Nanobody substitutions against a UPF0033 domain-containing protein

The target was a UPF0033 domain-containing protein from unclassified Euryarchaeota, possibly one domain of a longer chain. The site lay across a helix and a neighbouring strand. All structures and binding outcomes here were computed, not measured.

Target sequence: MSKVRRVDVLGFYCPVPVHEARRALNEMKEGEILEVISDDPETLHDIPALVARLNITLESVTENAGEFTFRLKNSEGKK

Starting nanobody (VHH): QVQLVESGGGSVQAGGSLRLSCAASGSNFDIFMQGWYRQAPGKQRELVAAIFLGDITIYADFVKGRFTISRDNAKNTVYLQMNSLKPEDTAVYYCKALGLEEEEDDDLNPYWGQGTQVTVSS

Backbone model:
């Protein structure tokens, strides 16, 4: 069962959500899942930008009442 | 440079359907996200639906299953099927894409279409 870590950055603006996501991924093992919860609409740009630069996978994105939840998988074999 | 062209807007009665298309041209780029935002007069532009790499989709809460986003990778085109339209869906609908051009290093750039008007009368 893969471990899921949650990073709650509600109420924070760019660049805090993406910096906290990157920090959490650096502490995690390959294949583990990070959930990032944000109400900053800039995360719809910033999280995919992080995916483009790092070896991570976007697993899902959901929105509810202005809150976005991103699930990111830390990829194997690369840091 | 990437260009986005929206089509399929128009006027319908409440309960009707429309299908929006967003074609991306400039084939020298990788698309990380493509989707739809809308803006009604006096309101802020808001997310409607988007599709990311790996066919990961997001829908705004107000969609409530009425709209479906899909992608045709062969045509670099994203579609928004809008059913059960309500007068409150009246807005200009904008296509957005996030792309990485081959000539640019590591910067994911936003691109916007010109907008297409959707009008739903009661």

Numbering is sequential along each chain and follows no antibody scheme. Initially, binder Phe32 in CDR1 and Leu98, Asp106 and Leu108 in CDR3 faced the target helix between His45 and Arg53. In CDR2, Ile56 and Ile58 lay along the strand, while Phe52 bridged helix and strand.

Once p.Ile58His was introduced, the predicted interaction weakened greatly. Binder Ile58 had rested against target Val61, Thr62, Glu63 and Phe68, but the mutant could not be placed reliably. A polar ring probably suited this partly hydrophobic patch poorly.

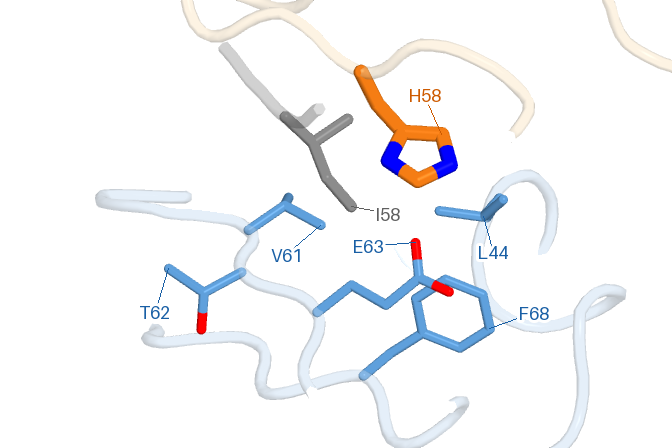
Substitution p.Ile58His, with the old side chain gray, the new one orange, and target Leu44, Val61, Thr62, Glu63 and Phe68 blue. These views use one predicted model apiece and draw its polar contacts as dashes; the text goes by what most predictions agree on, which may be fewer bonds.

With p.Asp106Gln in place, modelled engagement was worse than for the starting design. Binder Asp106 had touched target Arg53, and the mutant's position was uncertain. Removing a negative charge beside arginine may have cost some attraction.

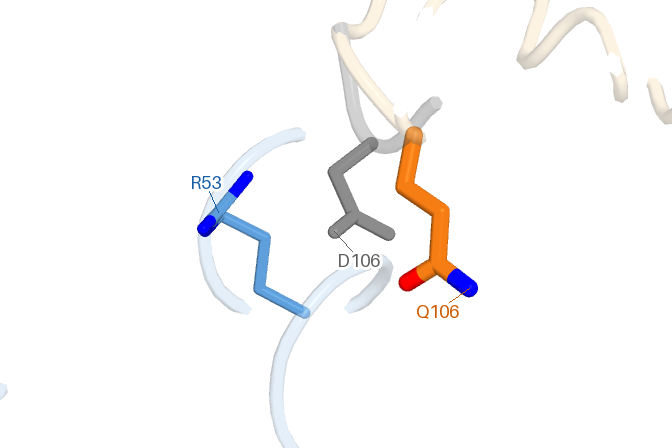
Substitution p.Asp106Gln beside target Arg53.

Predicted binding after p.Asp106Tyr was far worse than that of the starting design. No dependable binding mode emerged. Tyrosine likewise removed the charge near target Arg53, and its bulk may have added a penalty.

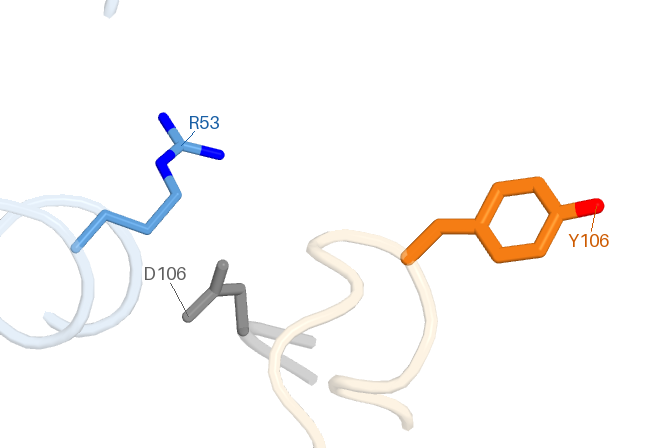
Substitution p.Asp106Tyr, laid onto the earlier design's pose, beside target Arg53.

The pair p.Phe52Tyr + p.Leu98Ser seemed to help predicted binding greatly, giving the best design so far. Binder Tyr52 kept the ring's contacts with target Pro48, Leu58 and Val61 and added a hydrogen bond to the Leu44 backbone. Binder Leu98 had leaned on target His45 and Pro48, whereas serine hydrogen-bonded to His45. Target Pro48 and Ala49 now met binder Phe32 instead of Leu108, and binder Ile58 lost target Phe68. Both new hydroxyls found partners, but neither substitution could be credited alone.

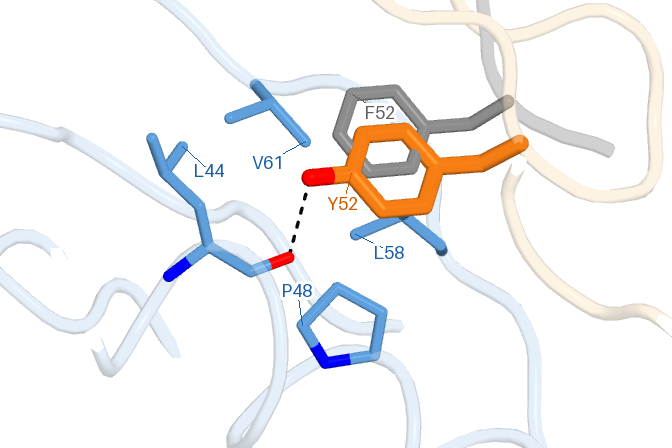
Substitution p.Phe52Tyr among target Leu44, Pro48, Leu58 and Val61.

Once p.Phe32Ala was added to that design, the computed interaction weakened sharply. The ring had covered target Pro48, Ala49 and Ala52, a surface probably too broad for a methyl group. The mutant had no reliable placement.

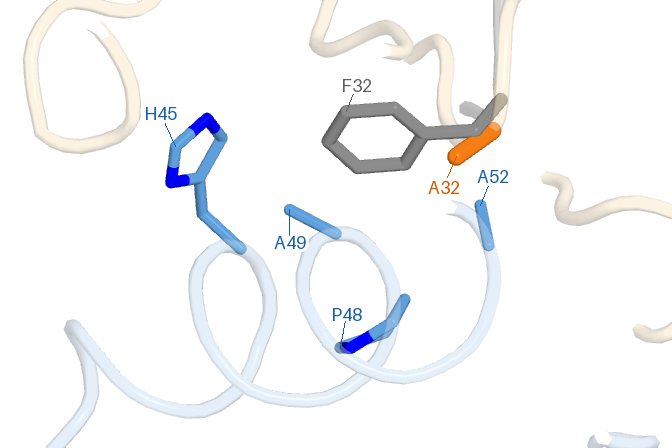
Substitution p.Phe32Ala facing target His45, Pro48, Ala49 and Ala52.

With p.Ser98Asn in place, predicted engagement was far worse than for the best design so far. Asparagine touched target His45 without serine's hydrogen bond, suggesting that polarity alone was not enough. Binder Leu108 gained contact with His45, but binder Phe32, Leu47 and Ile58 lost target Ala52, Leu44 and Thr62, respectively.

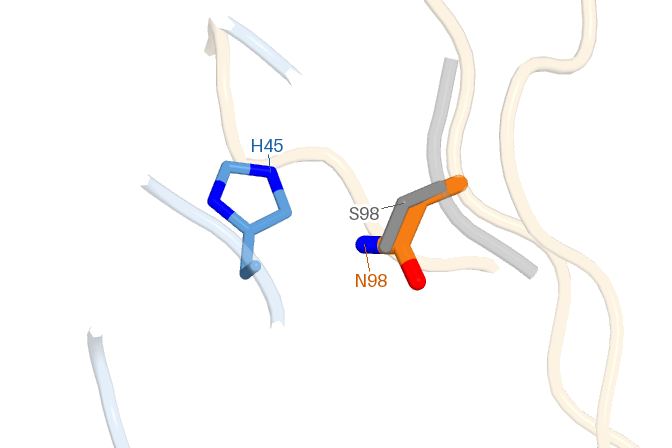
Substitution p.Ser98Asn beside target His45.

Modelled binding after p.Lys96Met was better than that of the best design so far, and the substitution was kept. Both side chains only grazed target His45, but binder Met33 now reached target Leu44 and His45. Replacing the charged lysine may have helped indirectly, by letting nearby residues settle.

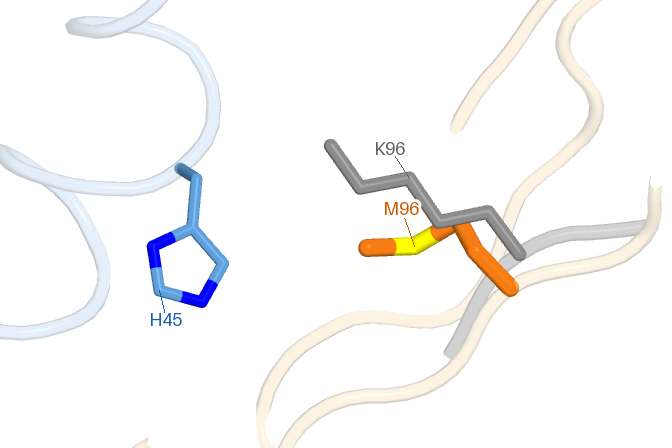
Substitution p.Lys96Met near target His45.

The pair p.Phe32Leu + p.Leu108Tyr seemed to hurt predicted binding badly. Binder Phe32 had spanned target His45, Pro48, Ala49 and Ala52, of which leucine reached only Ala52. Binder Tyr108 kept target Ala49 but lost Arg53 and a backbone hydrogen bond to His45. The bond from binder Ser98 to His45 also disappeared. Poorer coverage of the helix was a likely cause, though the two substitutions' effects could not be separated.

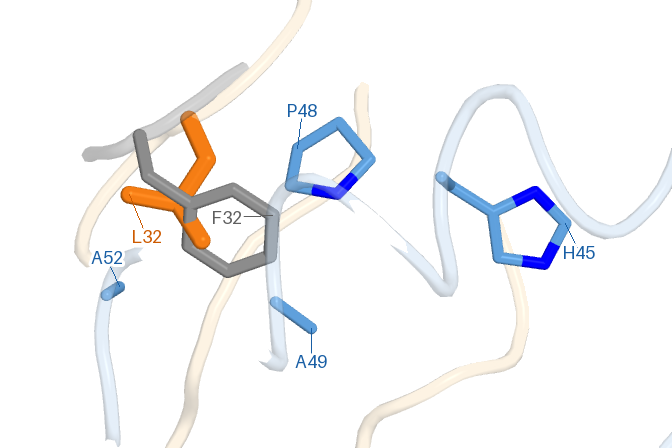
Substitution p.Phe32Leu facing target His45, Pro48, Ala49 and Ala52.

Once p.Pro110Phe was introduced, the predicted interaction persisted about unaltered, and proline stayed. It had only brushed target His45, whereas binder Phe110 and Leu108 both pressed against that residue. The extra packing may have offset the loss of the hydrogen bond from binder Ser98.

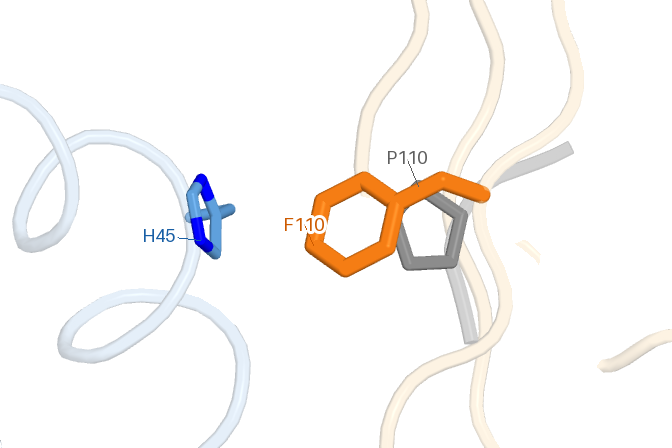
Substitution p.Pro110Phe beside target His45.

With p.Ile58Val in place, the target was predicted to be engaged better, and this mutant became the best design so far. Valine, a carbon shorter but still branched and hydrophobic, touched target Val61 and Thr62 just as isoleucine had. The contacts did not explain the gain.

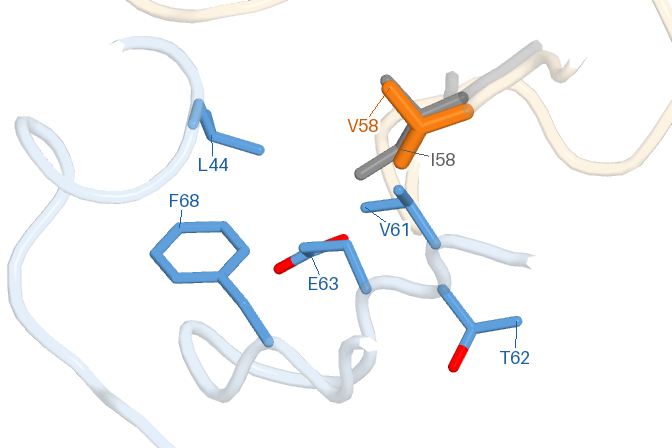
Substitution p.Ile58Val with target Leu44, Val61, Thr62, Glu63 and Phe68.

Computed binding after p.Val58Pro was far worse than that of the best design so far. Proline kept target Val61 but lost Thr62, the binder shifted, and its Asp30 lost a salt bridge to target Lys79. Proline's constrained backbone may have distorted this end of CDR2.

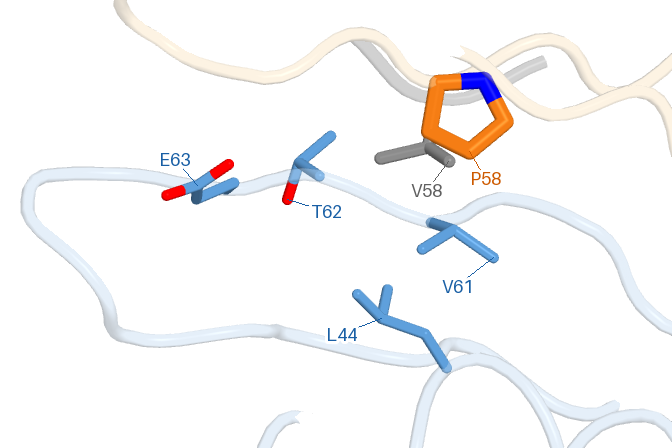
Substitution p.Val58Pro with target Leu44, Val61, Thr62 and Glu63.

Substitution p.Tyr52His appeared to hurt modelled binding severely. Histidine retained target Pro48 and Leu58 but lost Val61 and the hydrogen bond to the Leu44 backbone. The salt bridge from binder Asp30 also broke, although binder Leu108 gained target Ala49. The smaller ring probably lacked the reach to bridge helix and strand as fully.

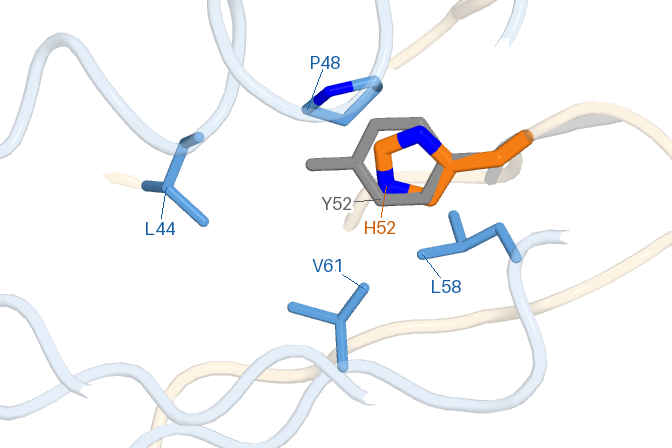
Substitution p.Tyr52His among target Leu44, Pro48, Leu58 and Val61.

Once p.Leu53Trp was introduced, the computed interaction remained about the same, so leucine stayed. Tryptophan preserved the contact with target Lys79 and added Ala52, suggesting room for bulk here but little reward for it.

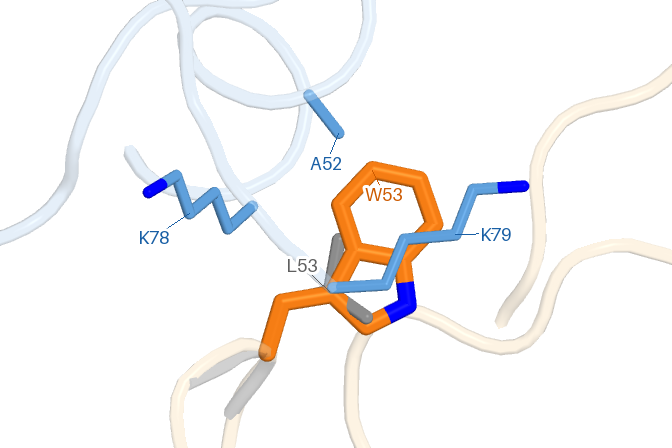
Substitution p.Leu53Trp near target Ala52, Lys78 and Lys79.

With p.Thr57Gly + p.Ser98Val in place, predicted engagement was worse than for the best design so far. Binder position 57 only skimmed target Val61 either way, while Val98 touched target His45 with no hydroxyl to bond to it. Binder Tyr52 gained packing against target Leu44, but binder Asp30 lost its salt bridge. The missing polar contacts or glycine's flexibility could have been responsible.

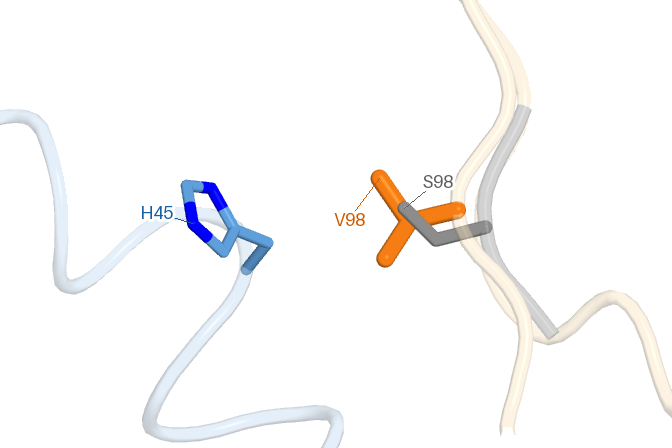
Substitution p.Ser98Val beside target His45.

Modelled binding after p.Ile56Val + p.Leu100Ile was on par with that of the best design so far, and neither substitution was kept. Binder position 56 still lay against target Leu58, Glu59 and Ser60, and position 100 against target Ala52 and Arg53. Similar aliphatic side chains apparently did the same work.

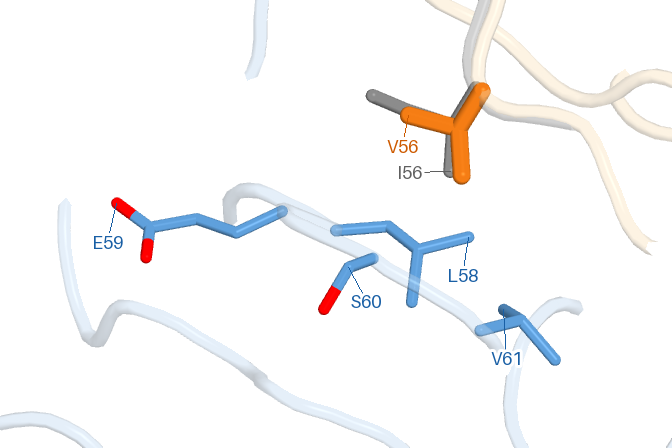
Substitution p.Ile56Val along target Leu58, Glu59, Ser60 and Val61.

Substitution p.Ile56Glu seemed to hurt predicted binding greatly. Isoleucine had covered target Leu58, Glu59 and Ser60, whereas the mutant's placement was unresolved. Glutamate probably gave up hydrophobic packing and may have been repelled by Glu59.

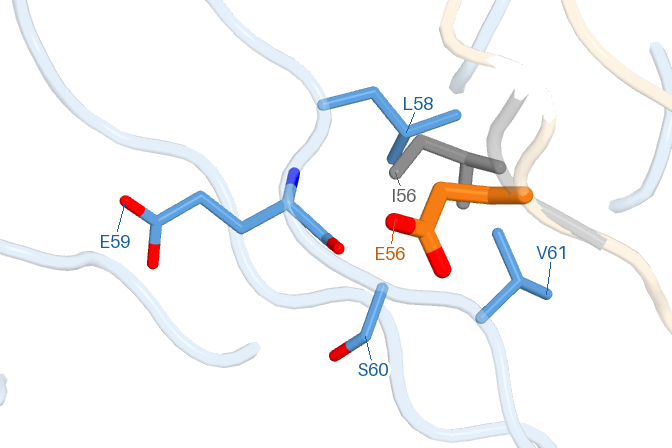
Substitution p.Ile56Glu along target Leu58, Glu59, Ser60 and Val61.

The best design overall carried p.Phe52Tyr + p.Ile58Val + p.Lys96Met + p.Leu98Ser. It was predicted to bind far better than the starting nanobody, with a confidently modelled interface.

Final sequence: QVQLVESGGGSVQAGGSLRLSCAASGSNFDIFMQGWYRQAPGKQRELVAAIYLGDITVYADFVKGRFTISRDNAKNTVYLQMNSLKPEDTAVYYCMASGLEEEEDDDLNPYWGQGTQVTVSS

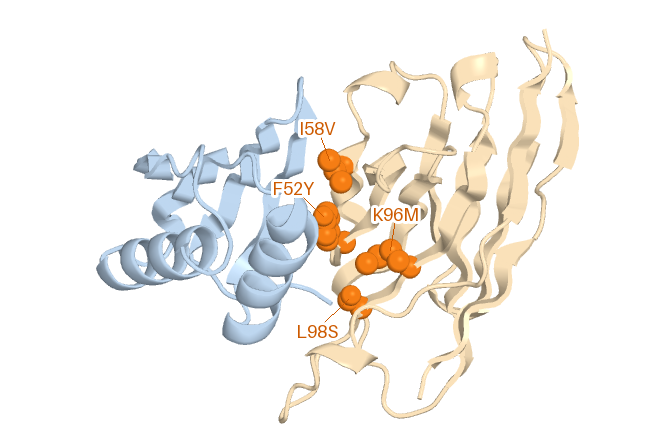
The whole final complex, with the target pale blue, the binder pale orange and side chains that differ from the start as orange spheres.

Against the target helix, the predictions favored a broad aromatic ring at binder position 32 and a small hydroxyl at 98, bonded to target His45, although extra packing there could apparently replace that bond. Alongside that serine, they favored tyrosine at 52, reaching both the strand and the backbone of target Leu44, and methionine over lysine at 96. Along the strand they favored branched aliphatic residues at binder positions 56 and 58, with valine preferred at 58. Binder Met33 and Leu47 against target Leu44, binder Leu100 against target Ala52 and Arg53, and the salt bridge from binder Asp30 to target Lys79 also supported the modelled interface. The predictions argued against shrinking binder Phe32, and against histidine at 52 or 58, glutamate at 56, proline at 58, asparagine at 98, and glutamine or tyrosine in place of Asp106. Added aromatic bulk at 53 or 110 brought no predicted gain.